# Designing a nanobody against a Providencia defence against restriction A domain protein

This site on the Providencia defence against restriction A N-terminal domain-containing protein poses a mixed chemical problem. A binder has to cover exposed phenylalanines and a leucine, satisfy the backbone of a loop, and accommodate lysines and acidic residues right beside them.

Target sequence: MALVKILASNIFAGAGFQKLEVGTVYDIEDTLAEKFIADGKAEKSSERKGVKLEFEVATPSKSDNSSDLSSELEEANHRIIELEEKVNSLATDLESAVKASGELNNQIASKDEEIAALKAELEEAKAKKAK

Starting nanobody (VHH): EVQLVESGGGVVQPGRSLRLSCAASGFTISDSNTHWVRQAPGKGLEWIGNIRSGGTTNYNPSLKSLVTISRDDSTNTLYLQMNSLRAEDTAIYYCAKDIGLDYYPPYYFILDYWGKGTLVTVSS

Predicted complex (target, then binder):
């Protein structure tokens, strides 16, 4: 993670369209920080803290009500588990679809070779009859 | 200098189709991930979809049946085909360049260059 100050306007993050504010310091992944700096869109900051991107893990908030926070944390953890299970299920479905697509492509290639061989045999038979 | 210029907007009747263009300069569109985004009057930005450097397209699920994204590498141009247009499709349509990091999962992109937009009005 690196701390960078945004220098360019009209930069938007994620499908929620978080607008990055010029002059604001962000705490972002090193590779993204390097790209921003290389493009002249940010500069390295000596600040100790920066704003997180909304599509990354949210910065923990401070609260004085620990019993309500414990319940909210438990609910949040339960939803994280549910979402992780859905992500894993979708990844499995994607893997299965890619495998099935690959098998169908192999079958198509095999049938194309068979068609080409049959066409060659047909043309050879035609040439023999003409001769 | 990276530039994106949208064109093809205008007034169109409901049920018709419209193709928008986005001319890119200052970068090679086939080496980048590029996106279509729209903003209806008084509404927030809505992601339509993208086309990745490898040619794979991804769409907003709510719009997938209505839109097709393509590009022409020889003219460095991005396209948005919209079918069966409705009044709610009235919006300013933008094309935008992704910063180009495959580090993030889908929907976790950074749009660092934007066109000025082209207005599409769907009106009878």
């Amino acid at each position: 993670m690196a701390l960078v100050k945004i220098l360019a306007s009209n930069i938007f993050a994620g499908a929620g369209f978080q607008k990055l504010e010029v002059g604001t310091v962000y705490d972002i992944e090193d590779t993204l920080a390097e790209k921003f700096i290389a493009d002249g869109k940010a500069e390295k900051s000596s600040e100790r803290k920066g704003v997180k991107l909304e599509f990354e893990v949210a910065t923990p908030s401070k609260s004085d009500n620990s019993s309500d926070l414990s319940s909210e944390l438990e609910e949040a953890n339960h939803r994280i588990i549910e979402l992780e299970e859905k992500v894993n299920s979708l990844a499995t479905d994607l893997e299965s679809a890619v495998k099935a697509s690959g098998e169908l492509n192999n079958q198509i290639a095999s049938k194309d070779e068979e068609i080409a061989a049959l066409k060659a045999e047909l043309e050879e038979a035609k040439a023999k009859k003409a001769k | 200098e990276v530039q994106l210029v949208e064109s093809g907007g205008g007034v169109v009747q409901p049920g018709r189709s419209l193709r928008l263009s986005c001319a890119a300069s200052g970068f090679t569109i086939s080496d980048s991930n590029t996106h279509w985004v729209r903003q209806a009057p008084g509404k927030g930005l809505e992601w339509i979809g993208n086309i990745r450097s490898g040619g794979t397209t991804n769409y907003n699920p709510s719009l997938k049946s209505l839109v097709t994204i393509s590009r022409d590498d020889s003219t460095n141009t991005l396209y948005l085909q919209m079918n069966s247009l409705r009044a709610e499709d009235t919006a300013i349509y933008y094309c935008a360049k992704d910063i180009g990091l495959d580090y993030y999962p889908p929907y976790y992109f950074i749009l660092d260059y934007w066109g000025k937009g082209t207005l599409v009005t769907v009106s009878s």

All structures here are modelled, so read every effect on binding as a prediction. Numbering is sequential along each chain and follows no antibody scheme.

At the start, the binder's CDR3 pairs its backbone with target Phe12 and Gly14, covers Leu32, Phe36 and Phe55, and reaches Lys41. Binder framework residues Val37, Leu45, Trp47 and Trp114 gather around target Phe17. Each round modifies the working design, the best one so far.

## Round 1: L111W

L111W is evaluated for its effect on binding, and the prediction is neutral. Binder Leu111 forms a backbone hydrogen bond with target Phe12. Tryptophan keeps it and also lies against target Phe12, Gly14 and Phe17. However, the pose shifts, separating binder Ile99 from target Leu32 and loosening binder Phe109 against target Gly14 and Ala15. Gains and losses plausibly cancel, and leucine stays.

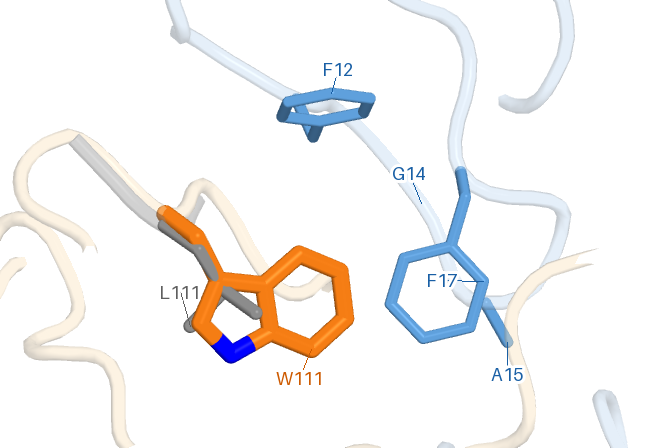
L111W beside target Phe12, Gly14 and Phe17, with the old side chain gray, the new one orange and target residues blue. Here and below, any dashes link polar atoms that lie close in one sampled model; the text follows the consensus of the predictions, so the two can differ.

## Round 2: Y108R

With Y108R in place, the binder is predicted to outperform the working design. Tyr108 in CDR3 rests against target Phe55. Arginine preserves that contact and adds a hydrogen bond to the Phe55 backbone. Its long, cationic side chain may suit an aromatic ring with polar backbone nearby. Y108R is carried forward.

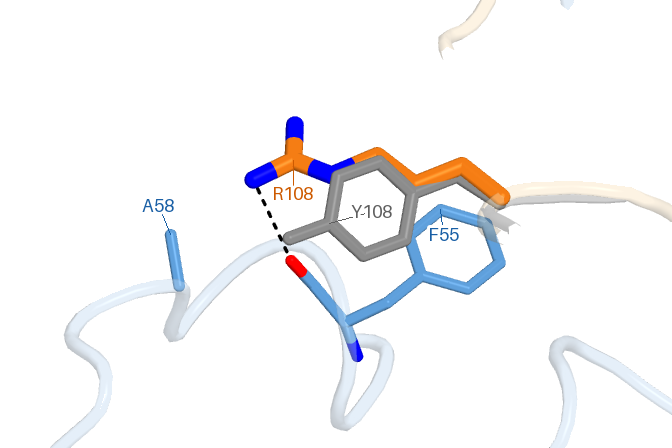
Y108R with target Phe55 and Ala58.

## Round 3: D112H+Y113D

The binder bearing D112H+Y113D is expected to stick far worse than the working design. Binder Asp112, although near the like charge of target Asp39, makes a salt bridge and a backbone hydrogen bond with target Lys41. Binder Tyr113 also hydrogen-bonds to that lysine. The variant cannot be placed reliably. Losing these interactions may explain this, but neither substitution is isolated, and both are dropped.

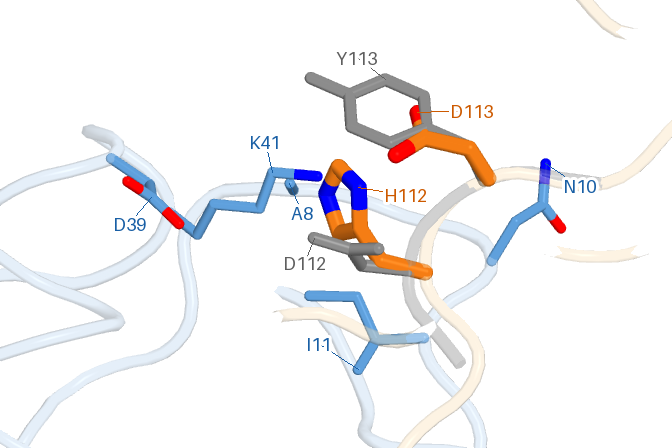
D112H+Y113D laid onto the earlier pose, near target Asn10, Asp39 and Lys41.

## Round 4: L101I

The computed verdict on L101I is favorable. Leu101 in CDR3 meets target Thr31, Leu32 and Lys35 along a helix. Isoleucine keeps Thr31 and Leu32, while the pose shifts and binder Tyr103 gains contact with target Phe55. Branching closer to the backbone may seat the loop better without sacrificing hydrophobicity. L101I joins the working design.

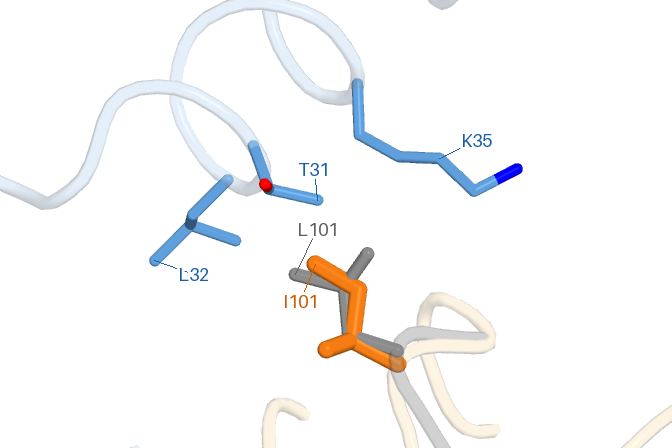
L101I with target Thr31, Leu32 and Lys35.

## Round 5: R108V+D112W

With R108V+D112W, predicted binding falls far below that of the working design. The binder adopts a different pose, in which Val108 contacts target Leu32 and Phe36 instead of Phe55. Binder Trp112 only grazes target Asn10, and the salt bridge to Lys41 is gone. Polar interactions disappear at both positions, so the blame cannot be divided. The pair is discarded.

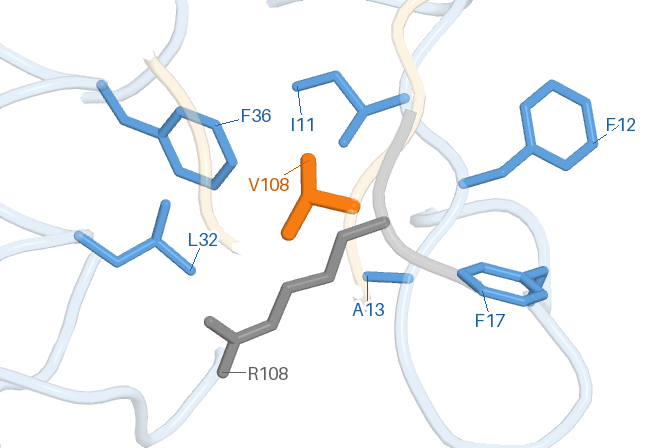
R108V with target residues including Phe12, Leu32 and Phe36.

## Round 6: Y104R

The binder bearing Y104R is predicted to hold the target less well than the working design. Neither tyrosine nor arginine at this CDR3 position makes a persistent target contact. Binder Ile101 gains contact with target Lys35, which does not explain the decline. Tyr104 stays.

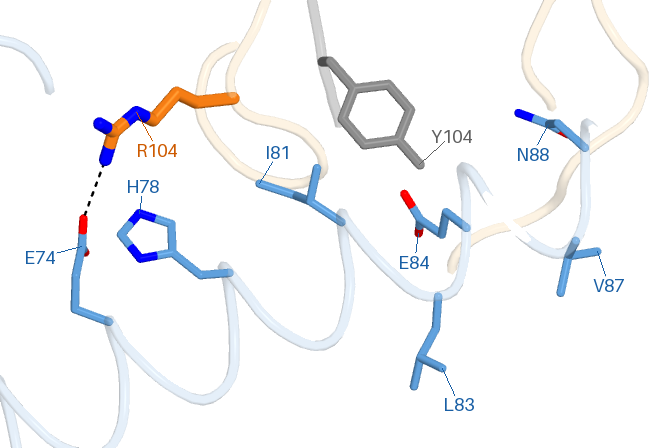
Y104R with target residues including His78, Ile81 and Glu84.

## Round 7: R108G

R108G is assessed for binding, and the prediction is unfavorable. Binder Arg108 lies against target Phe55 and hydrogen-bonds to its backbone, whereas glycine hardly reaches it. Removing the side chain probably costs useful contact and may also loosen the loop. Arginine is retained.

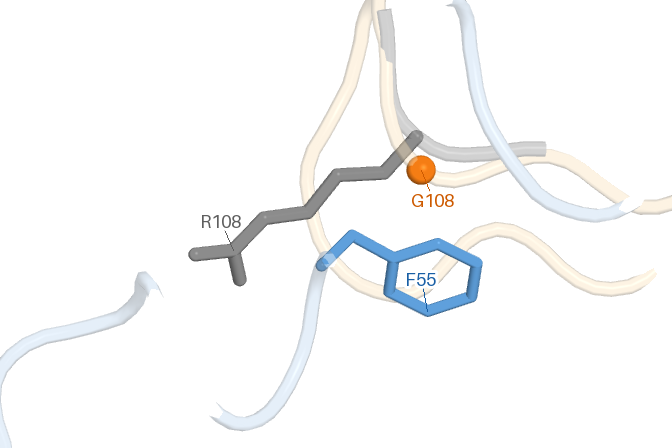
R108G beside target Phe55.

## Round 8: Y104D

With Y104D in place, the modelled binder underperforms the working design. Binder position 104 again has no lasting target contact before or after, so contacts offer no explanation. Since both charges fare worse, tyrosine may help support the shape of CDR3. It is kept.

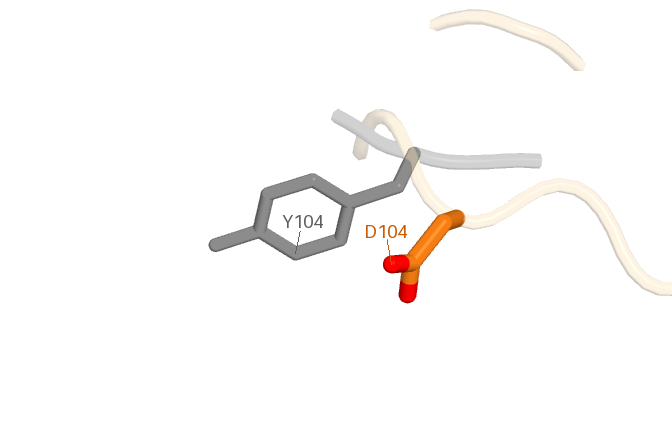
Y104D, with no target residue close enough to be drawn.

## Round 9: I99F

The binder bearing I99F is expected to bind more weakly than the working design. Ile99 in CDR3 fits against target Leu32, Lys35 and Phe36. Phenylalanine extends to Asp39 and Lys41 and adds a backbone hydrogen bond with Lys35. Yet the pose shifts, and binder Ile101 and Trp114 lose their packing against target Thr31 and Asn10, respectively. The ring seems to fit at the expense of other positions, and Ile99 stays.

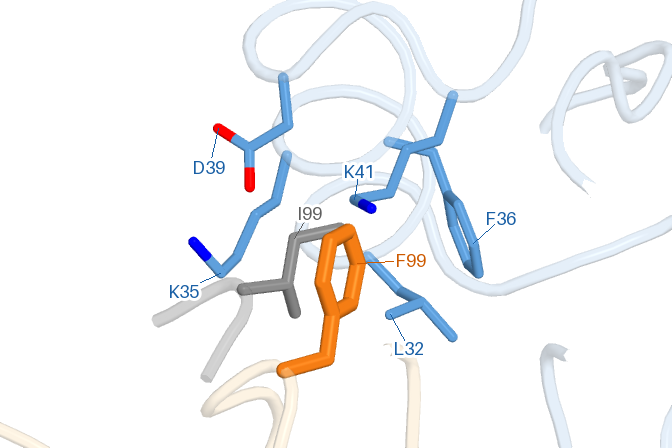
I99F among target Leu32, Lys35, Phe36, Asp39 and Lys41.

## Round 10: D112E

The predicted effect of D112E on binding is strongly unfavorable. Binder Asp112 forms a salt bridge with target Lys41 close to target Asp39, while the glutamate variant yields no dependable binding arrangement. Charge is unchanged and the side chain is just one methylene longer, which suggests a tight geometric requirement. Aspartate remains.

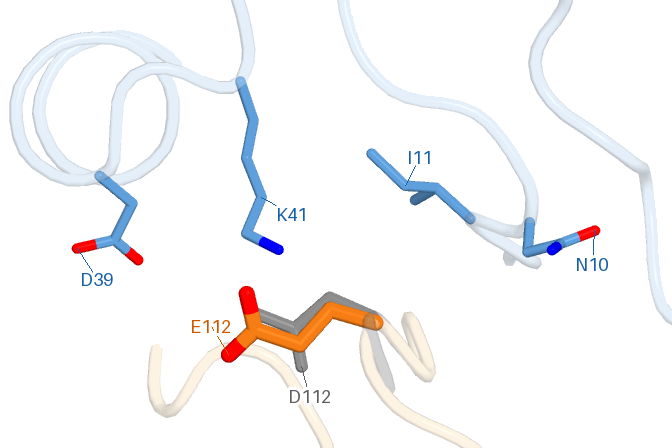
D112E laid onto the earlier pose, near target Asp39 and Lys41.

## Round 11: I99E

With I99E, the binder is predicted to perform far worse than the working design. Binder Ile99 covers target Leu32, Lys35 and Phe36, but with glutamate no convincing complex emerges. Burying a carboxylate against leucine and phenylalanine probably costs more than the nearby lysine can repay. The substitution is dropped.

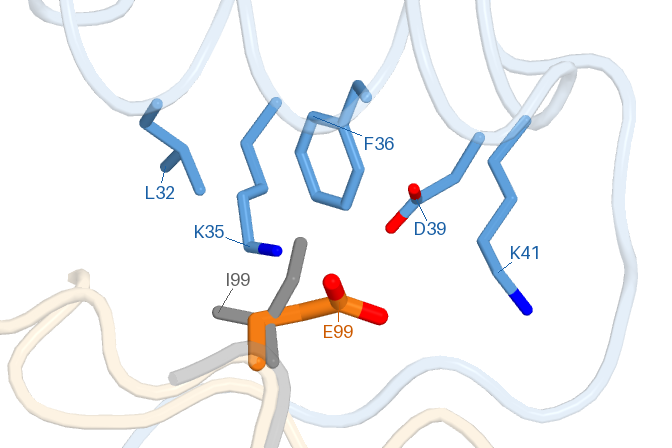
I99E laid onto the earlier pose, near target Leu32, Lys35 and Phe36.

## Round 12: Y103N+L111D

The binder bearing Y103N+L111D is computed to stick much less well than the working design. Binder Tyr103 hydrogen-bonds to target Glu29 and touches Phe55, while binder Leu111 pairs with the target Phe12 backbone. The variant's placement is uncertain. Either the lost ring or a new charge near the target's aromatic loop could be responsible. Neither substitution is kept.

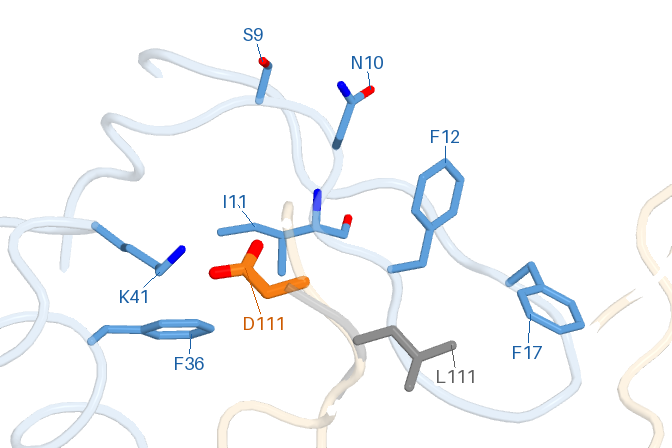
L111D laid onto the earlier pose, near target Ile11, Phe12 and Phe17.

## Round 13: T34L+P105S

T34L+P105S is evaluated, and the computed call is favorable. Neither binder position, 34 in CDR1 or 105 in CDR3, contacts the target consistently before or after. Elsewhere, binder Tyr107 gains contact with target Ala15. An indirect change in loop shape is plausible, through altered internal packing or release of the proline constraint, but neither substitution can be credited alone. Both are carried forward.

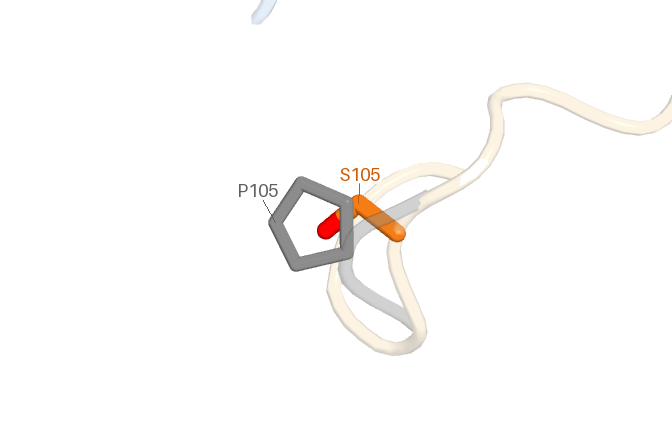
P105S, with no target residue near enough to be drawn.

## Round 14: I101A+I110P

With I101A+I110P in place, predicted binding trails the working design by a wide margin. Binder Ile101 covers target Thr31, Leu32 and Lys35, and binder Ile110 nestles among target Ala13, Leu32, Phe36 and Phe55. The variant has no trustworthy pose. Alanine removes hydrophobic surface, and proline may distort the backbone that pairs with the target, though their effects are not separated. Both isoleucines stay.

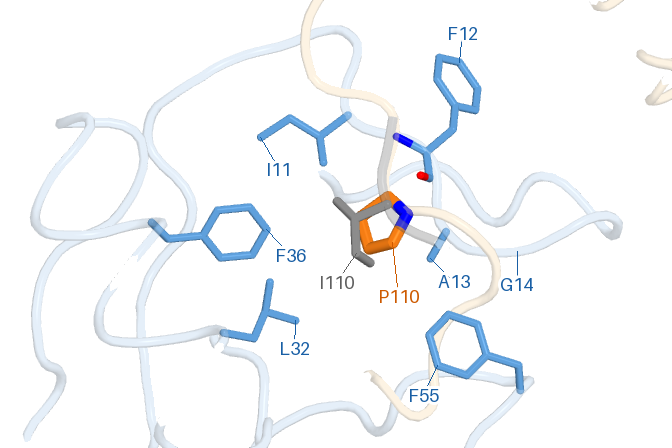
I110P laid onto the earlier pose, near target Ala13, Leu32, Phe36 and Phe55.

## Round 15: Y103T+Y107I

The binder bearing Y103T+Y107I is expected to grip far more weakly than the working design. Binder Tyr103 touches target Phe55, and binder Tyr107 rests on target Ala15 with a hydrogen bond between their backbones. Threonine merely brushes target Glu84, and isoleucine makes only glancing contacts, including with Ala15. The smaller side chains may cover this edge poorly, though either could dominate the loss. Both tyrosines remain.

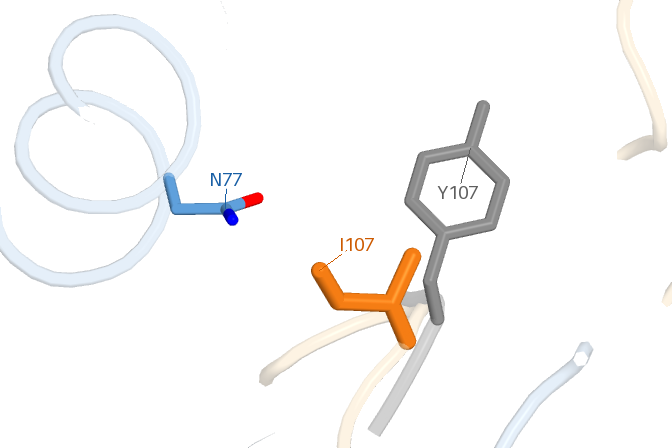
Y107I with target Asn77.

## Round 16: Y113E

The prediction for Y113E is neutral. Binder Tyr113 leans against target Lys41, and glutamate replaces that contact with a salt bridge. An exposed ion pair competes with water and may be worth no more than the packing it replaces. The working design keeps tyrosine.

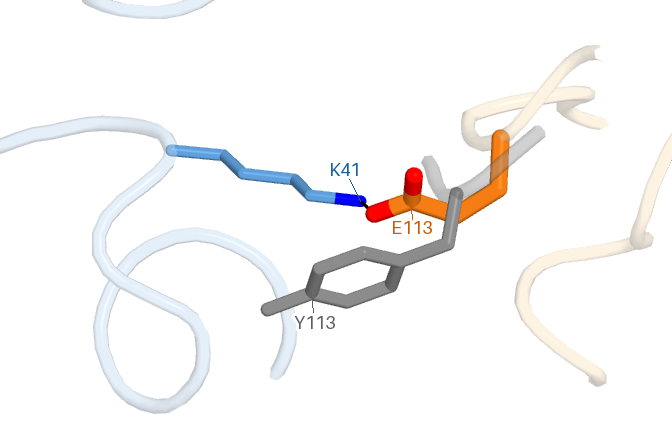
Y113E beside target Lys41.

## Round 17: D112R

With D112R, the modelled binder falls far short of the working design. Binder Asp112 here contacts target Lys41 and forms a backbone hydrogen bond with it, still close to target Asp39. Arginine could in principle complement Asp39, yet the variant finds no reliable placement. Its bulk and its positive charge beside Lys41 are likely liabilities. Asp112 stays.

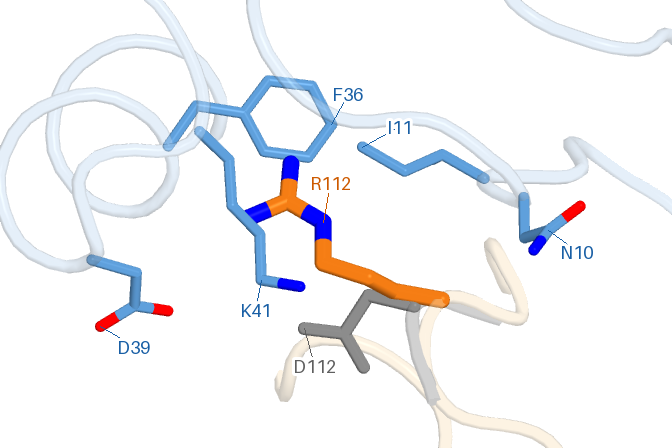
D112R laid onto the earlier pose, near target Phe36, Asp39 and Lys41.

## Round 18: T57I+R108K

The binder bearing T57I+R108K is predicted to stick about as well as the working design. Position 57 in CDR2 has no stable target contact with either residue. Binder Lys108 stays against target Phe55 but lacks arginine's hydrogen bond. That bond may therefore be dispensable, unless T57I compensates for it. The pair is not adopted.

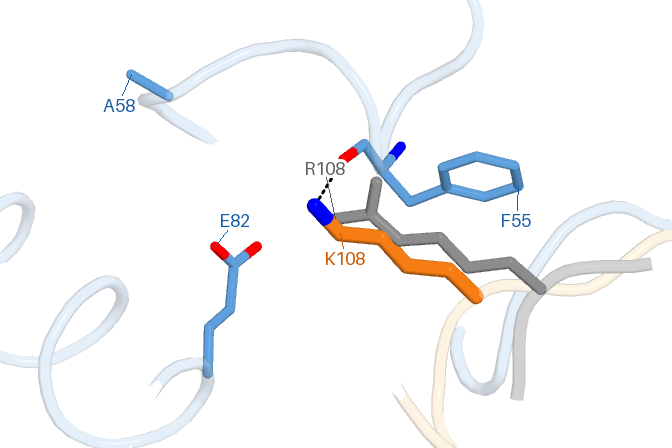
R108K with target Phe55, Ala58 and Glu82.

## The resulting design: T34L+L101I+P105S+Y108R

The best design overall is the one reached in round 13. It is predicted to bind far better than the starting nanobody, and its interface is modelled with confidence.

Final sequence: EVQLVESGGGVVQPGRSLRLSCAASGFTISDSNLHWVRQAPGKGLEWIGNIRSGGTTNYNPSLKSLVTISRDDSTNTLYLQMNSLRAEDTAIYYCAKDIGIDYYSPYRFILDYWGKGTLVTVSS

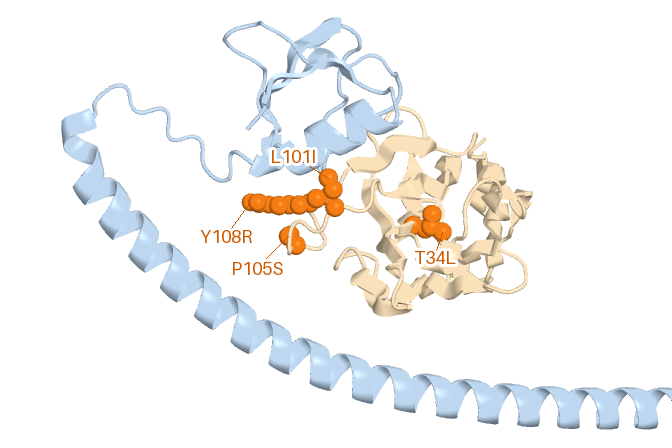
The whole final complex, with the target pale blue, the binder pale orange and side chains that differ from the start as orange spheres.

## What this target wants from a binder

The predictions favor a CDR3 that pairs its backbone with the target loop: binder Tyr107 with Ala15, Phe109 with Gly14, and Leu111 with Phe12. Hydrophobic framework residues Val37, Leu45, Trp47 and Trp114 cover the target's Phe12 and Phe17 patch, although no round tests them.

Against the target helix bearing Leu32 and Phe36, the models favor medium-sized aliphatic side chains, with isoleucine at binder positions 99, 101 and 110. Beside target Phe55, they favor a long, positive side chain at 108, where arginine helps and lysine appears adequate. At target Lys41, aspartate is preferred at binder position 112 over every replacement tried, while 113 accepts tyrosine or glutamate. Binder Leu34 and Ser105 are favored as a pair, apparently indirectly.

The predictions argue against an aromatic ring or an acid at binder position 99, glycine at 108, either charge at 104, and even a modest lengthening at 112. Proline at 110, aspartate at 111 and loss of the tyrosines at 103 and 107 also warrant caution, although that evidence comes only from paired substitutions.